Student: The target is Protein C10 from Microgastrinae, possibly just one domain of it: MASVTTFNADTAKAALNDVLLALNAPENVQKLSEAKESSGNEMMKMMQFIFPIVTQIQMDVIKKYGFSEGREGTIQFAQFIRTLEREDPEIARLHNQVRSYFLPSVASSPSAEASL

The starting binder is a 69-residue minibinder: SREEAKRLVIKLIRLMLDILRMFGVNDGELQRIVRKFRRELREAIRKGDLEALKRLFRRVFKTFYREYI

Where do they meet?

Tutor: The site is mostly helical. The target offers a hydrophobic surface including M43, M44, M47, F51, I75, F102 and L103, bordered by R71, R82, R86 and R99. The binder covers it mainly with helices 1 and 3, while its E29 reaches over from helix 2. All structures and binding effects here are computed predictions, with no experimental measurement behind them. Each trial makes replacements in the best binder so far, called the parent.

Student: Rate E to K at position 51 as positive, negative or null for predicted affinity.

Tutor: Positive, most likely, so K51 enters the parent. Neither side chain keeps in touch with the target from this spot on helix 3. Reversing the charge might suit the binder's own electrostatics, but the contacts don't explain the gain.

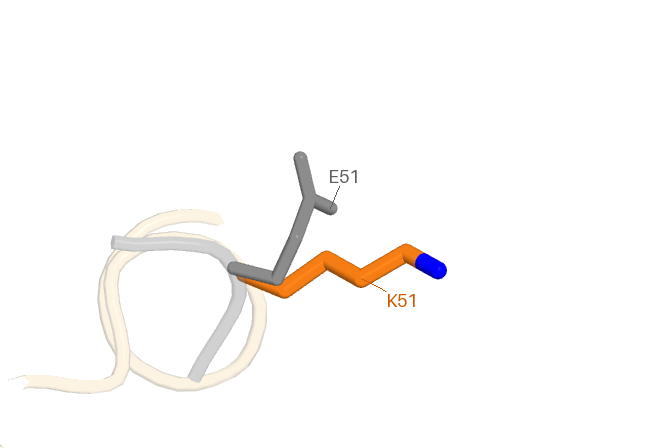
E to K at position 51 has no target residue near enough to draw; close-ups show old side chains in gray, new ones in orange and target residues in blue. Dashes in these pictures mark polar contacts in a single prediction; the text follows the consensus of the predictions, so the two can differ.

Student: Good or bad for binding: F to L at position 57?

Tutor: Neither, by prediction, and F57 stays. On helix 3, it rests against target M44 and M47. Leucine keeps both and adds M43, though a few contacts elsewhere lapse. Flexible methionines can mould around different hydrophobic shapes, which may explain the tolerance.

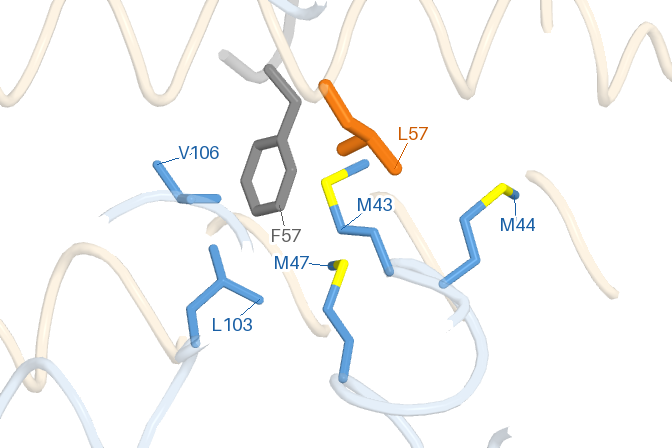
F to L at position 57, with target M43, M44 and M47.

Student: If the parent acquires F to Q at position 23, which way does binding move?

Tutor: Downward, most likely, in the model. On helix 1, F23 lies against target R99, F102 and L103, and its backbone hydrogen-bonds to R99. Glutamine only grazes the area and loses that bond. A polar amide is probably a poor substitute for a ring on this greasy patch.

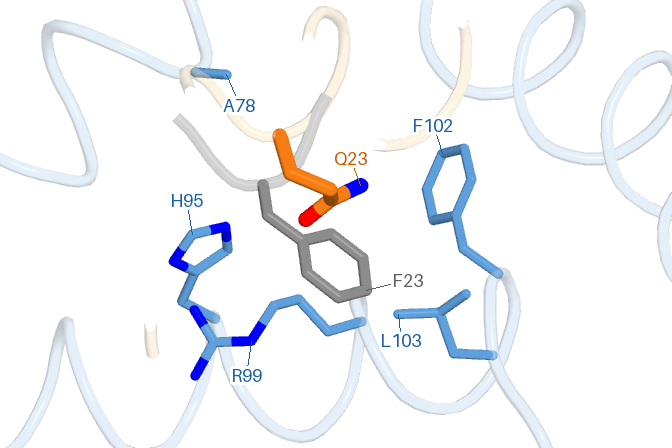
F to Q at position 23, with target R99, F102 and L103.

Student: What is the predicted effect of F to Q at position 57?

Tutor: Negative. Glutamine gives up the contacts with target M44 and M47, and the binder shifts, parting its L15 from target F51. Since leucine is tolerated here, the position seems to need hydrophobicity more than a ring.

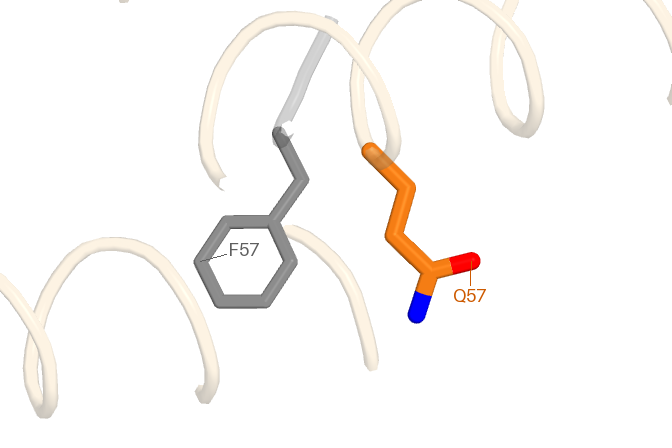
F to Q at position 57, with the old binder laid onto the new pose.

Student: Does F to A at position 64 make a stronger binder than the parent, or a weaker one?

Tutor: A weaker one, computationally. F64 on helix 3 leans on target R99, which alanine doesn't reach. So small a side chain may also leave a gap within the binder.

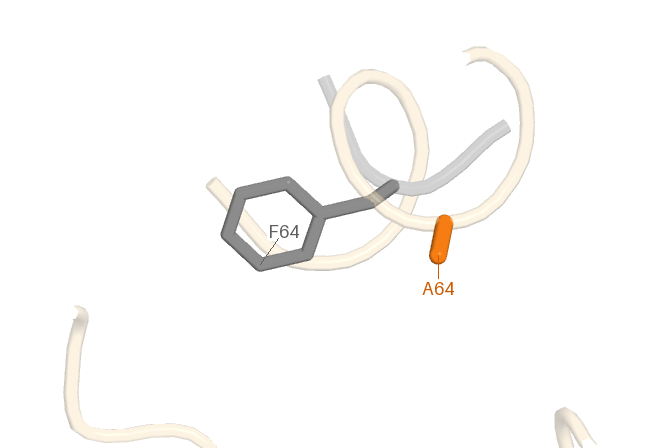
F to A at position 64, with the old binder laid onto the new pose.

Student: How would you rate A to Y at position 5 together with V to A at position 9?

Tutor: Most likely null for predicted affinity, so neither is kept. Both helix 1 positions stay clear of the target before and after. The replacements could be individually harmless or could offset each other.

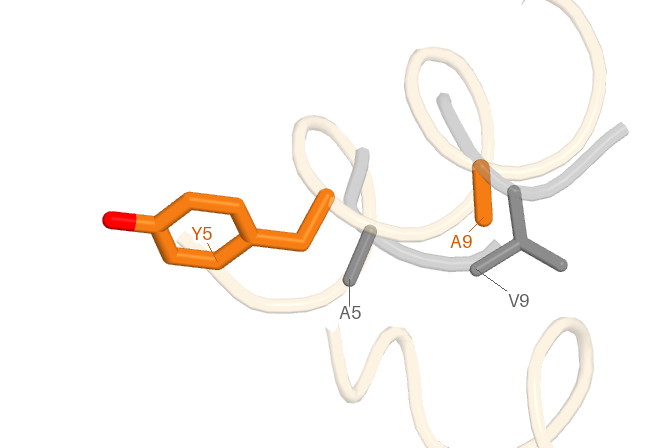
A to Y at position 5 and V to A at position 9, with no target residue close enough to draw.

Student: Is V to A at position 9 with F to Y at position 23 good or bad?

Tutor: Very bad for predicted binding, and the variant can't be placed reliably on the target. Tyrosine adds a hydroxyl to the ring that lies by target F102 and L103, and burying it could be costly. But position 9 changes too, so the blame can't be assigned.

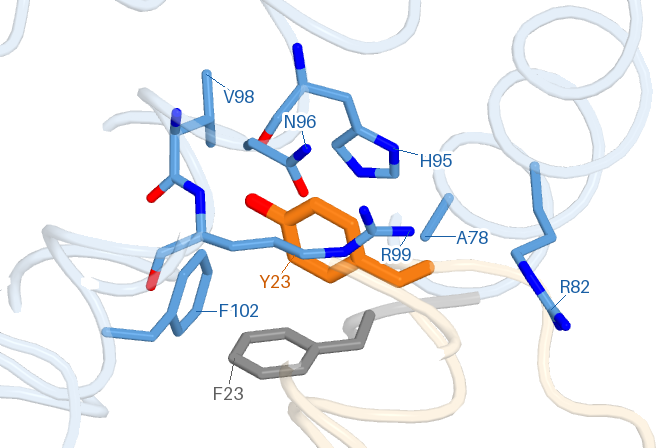
F to Y at position 23, laid onto the parent's pose, with target R99 and F102.

Student: Suppose the parent takes F to L at position 64 and I to K at position 69. Where does binding go?

Tutor: Downward, the predictions suggest. F64 and the terminal I69 both touch target R99, and neither newcomer does. The backbone bond from binder F23 to R99 also goes. Lysine near an arginine may be repelled, though this trial can't separate the replacements.

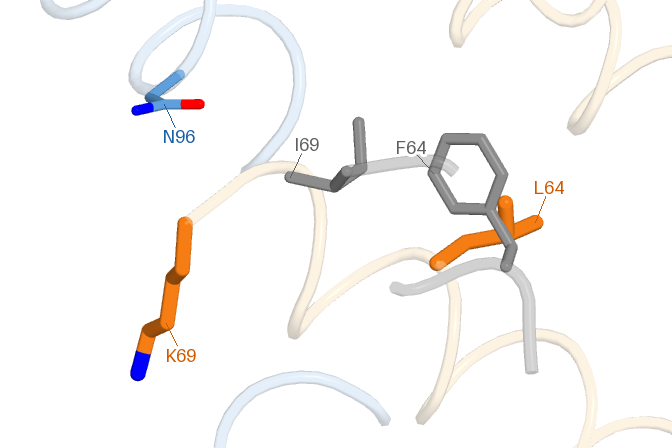
F to L at position 64 and I to K at position 69, with the old binder laid onto the new pose and target N96 drawn.

Student: What is the effect of Y to W at position 65?

Tutor: Negative, as modelled. Tryptophan on helix 3 keeps tyrosine's contact with target R99 and adds L103. However, binder F23 loses its bond to R99, and binder M22 leaves target I75. The larger ring may gain its contact by unsettling its neighbours.

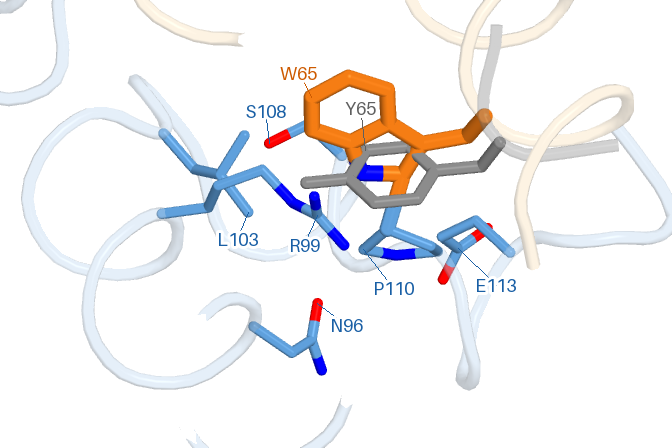
Y to W at position 65, with target R99 and L103.

Student: Stronger or weaker than the parent: F to V at position 64 with Y to L at position 68?

Tutor: A stronger binder, by prediction, and both replacements join K51 in the parent. Valine drops the contact with target R99. Leucine, at the end of helix 3, keeps the hydrogen bond to target R82, which uses the backbone and so needs no tyrosine. The contacts don't account for the gain, and neither replacement can be credited alone.

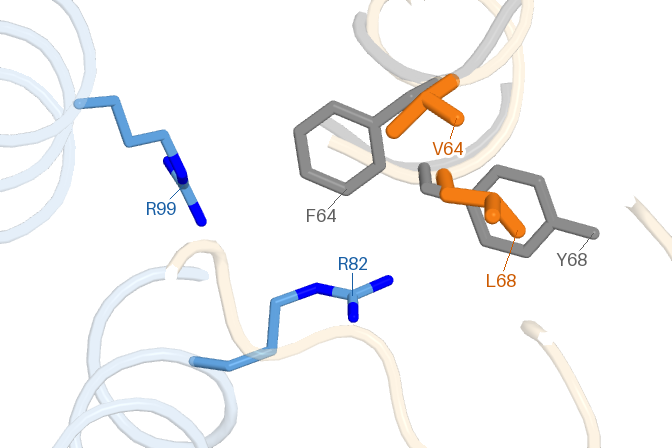
F to V at position 64 and Y to L at position 68, with target R82 and R99.

Student: Rate V to F at position 64 for affinity.

Tutor: Most likely strongly negative, going by the predictions. The restored ring finds no lasting target contact, while binder D18, M22 and F23 lose contacts with target F51, F102 and R99, respectively. Alongside L68, then, valine matters. Since alanine fares poorly in the earlier parent, I infer a particular fit within the binder, beyond simply being smaller.

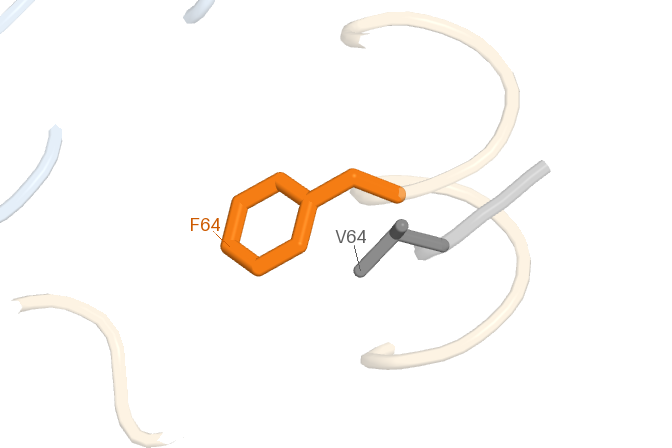
V to F at position 64, with no target residue close enough to draw.

Student: Good or bad: V to A at position 9 by itself?

Tutor: Very bad for computed binding. Neither residue touches the target, yet binder L12 leaves target Q48 and binder L53 leaves target M44. Valine may brace the helices from within. If so, Y5 could be compensating in the earlier neutral pair, but that parent also differs.

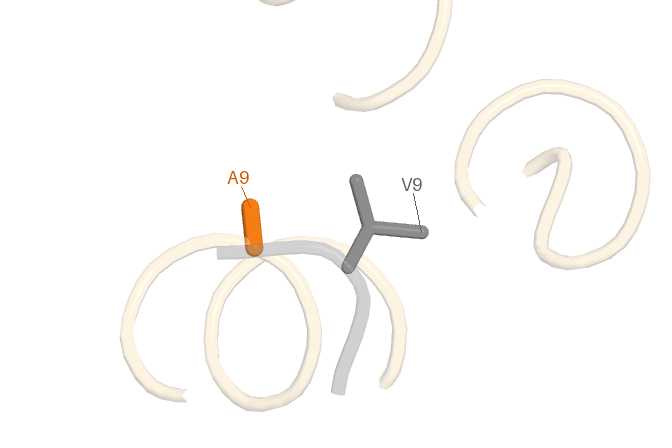
V to A at position 9, with no target residue close enough to draw.

Student: If the parent gains D to T at position 18 and K to L at position 54, which way does binding move?

Tutor: Sharply downward, the model suggests. On helix 1, D18 touches target F51 and forms a salt bridge with R71; uncharged threonine merely rests against R71. On helix 3, leucine keeps lysine's contact with target M43 and adds M44, but binder L12 and L15 lose target Q48. The missing salt bridge is a plausible cause, though it isn't isolated.

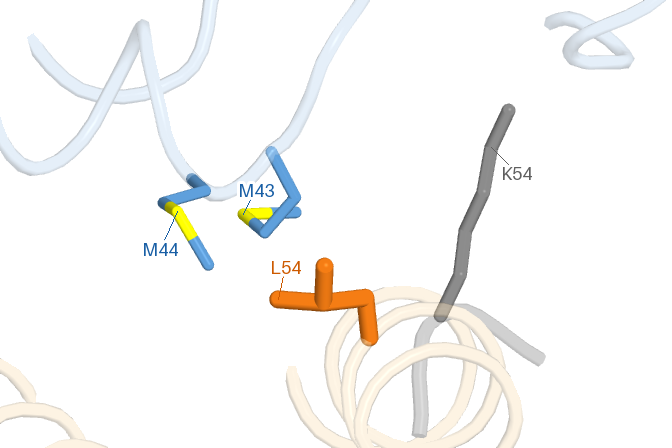
K to L at position 54, with target M43 and M44.

Student: Briefly, what is the effect of I to L at position 19 plus G to Q at position 24?

Tutor: Strongly negative, by prediction. The binder shifts, and position 19 on helix 1 trades target M47 for F102 and L103 while keeping F51. Glutamine loses the backbone hydrogen bond that G24 makes to target R82. Glycine can adopt loop angles that other residues resist, but leucine's different branching could also be responsible.

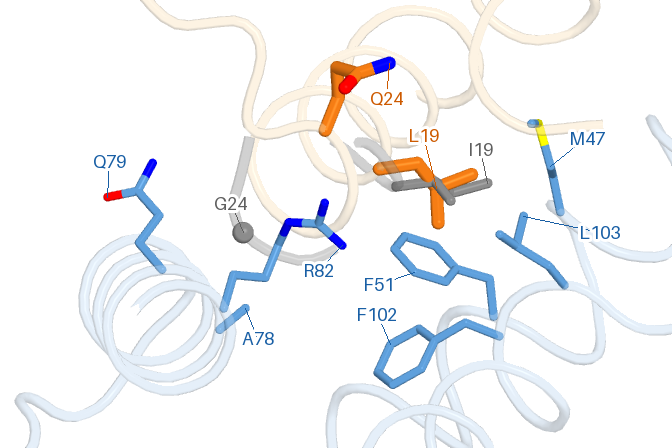
I to L at position 19 and G to Q at position 24, with target M47, F51, R82, F102 and L103.

Student: Is E to P at position 29 a stronger binder or a weaker one?

Tutor: A much weaker one in the predictions, with no dependable placement on the target. E29 forms salt bridges with target R82 and R86. Proline removes that charge and lacks the backbone NH that helices use for hydrogen bonding, so it may also distort helix 2.

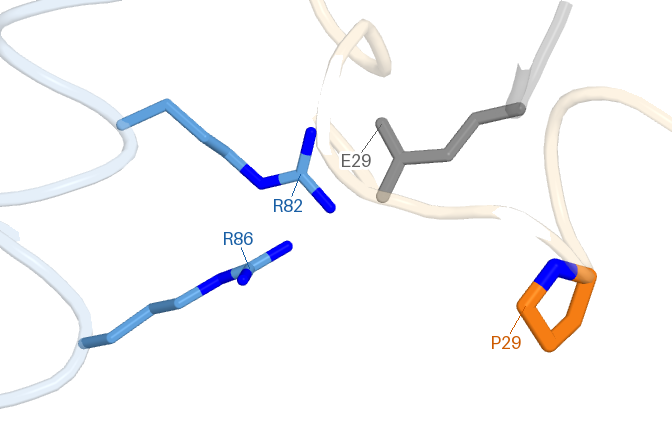
E to P at position 29, laid onto the parent's pose, with target R82 and R86.

Student: Positive, negative or null: L to N at position 12?

Tutor: Most likely negative for modelled affinity. L12 on helix 1 sits against target M44 and Q48, and asparagine retains only M44. A polar side chain probably covers this part of the target less well.

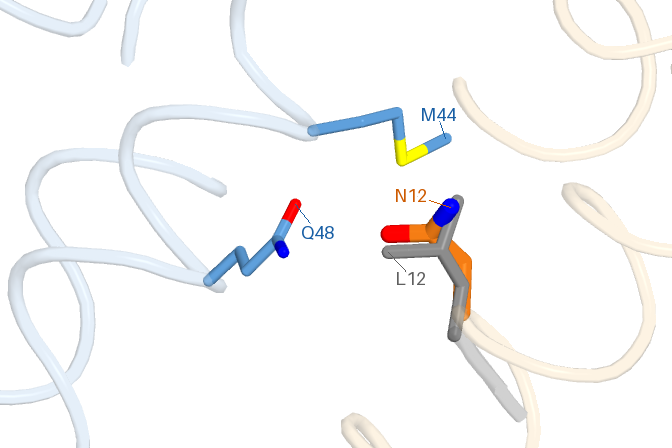
L to N at position 12, with target M44 and Q48.

Student: Is R to Y at position 58 good or bad for binding?

Tutor: Predicted to be very bad. From helix 3, R58 hydrogen-bonds to the backbone of target V106. Tyrosine instead settles against target M43 and M44, and the binder shifts, losing several helix 1 contacts. The arginine may help hold the binder in register.

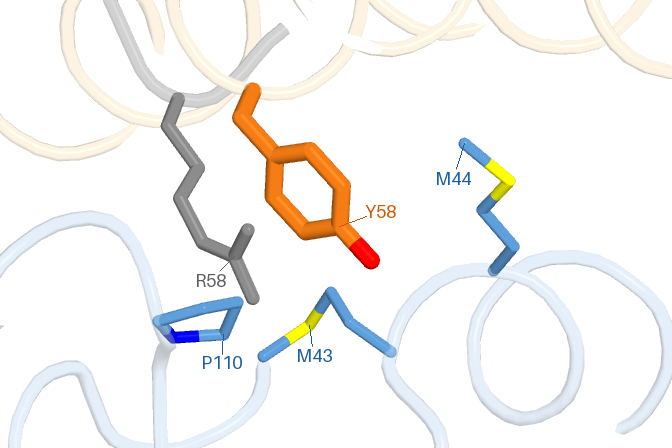
R to Y at position 58, with the old binder laid onto the new pose and target M43, M44 and P110 drawn.

Student: With N to I at position 26 and K to I at position 54, where does the parent's binding go?

Tutor: Far downward, as computed, and the binder's placement becomes uncertain. N26, in a loop, only brushes target Q79 and R82, while K54 touches target M43. Isoleucine might strain the loop or fit poorly at 54. Both trials that replace K54 fare badly, but each carries another replacement.

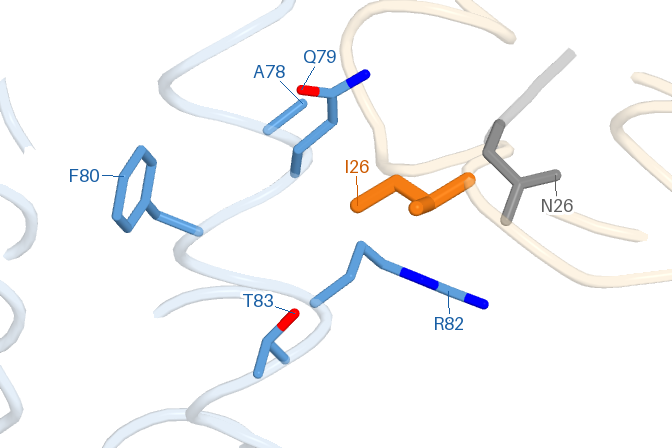
N to I at position 26, with target Q79 and R82.

Student: In a word or two, what does F to Y at position 57 do?

Tutor: Strongly negative, by prediction, with no trustworthy bound arrangement. Tyrosine only adds a hydroxyl to the ring lying against target M44 and M47. With leucine tolerated and glutamine unfavourable, I infer that this spot resists polar groups.

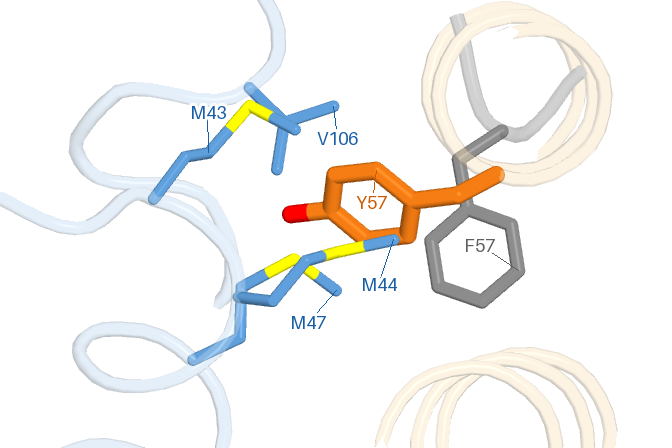
F to Y at position 57, laid onto the parent's pose, with target M43, M44 and M47.

Student: Which design comes out best overall?

Tutor: The one with E to K at position 51, F to V at position 64 and Y to L at position 68. It is predicted to bind far better than the start, with a confidently modelled interface: SREEAKRLVIKLIRLMLDILRMFGVNDGELQRIVRKFRRELREAIRKGDLKALKRLFRRVFKTVYRELI

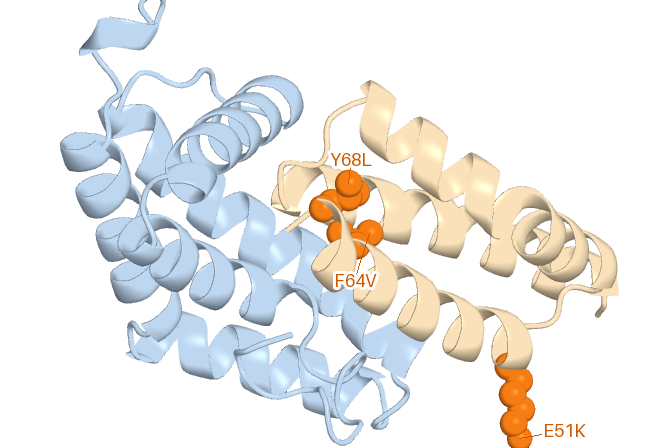
The final complex, with the target pale blue, the binder pale orange and side chains that differ from the start as orange spheres.

Student: So what does this target want from a binder?

Tutor: The predictions favor hydrophobic side chains across its hydrophobic surface. Binder L12, L15, I19 and M22 cover the stretch from target M44 and M47 to F51 and F102. Position 23 suits phenylalanine, and position 57 accepts phenylalanine or leucine.

Around the edge, they favor keeping binder D18 and E29 as acidic partners for the target's arginines, the backbone bonds from positions 23, 24 and 68, and R58 reaching target V106. Support for D18 and G24 comes only from paired replacements. Away from direct contact, they favor binder V9, K51 and, alongside L68, V64.

They disfavor polar groups at binder positions 12, 23 and 57, proline at 29, and tyrosine at 58 or tryptophan at 65, whose new contacts come at the expense of established ones.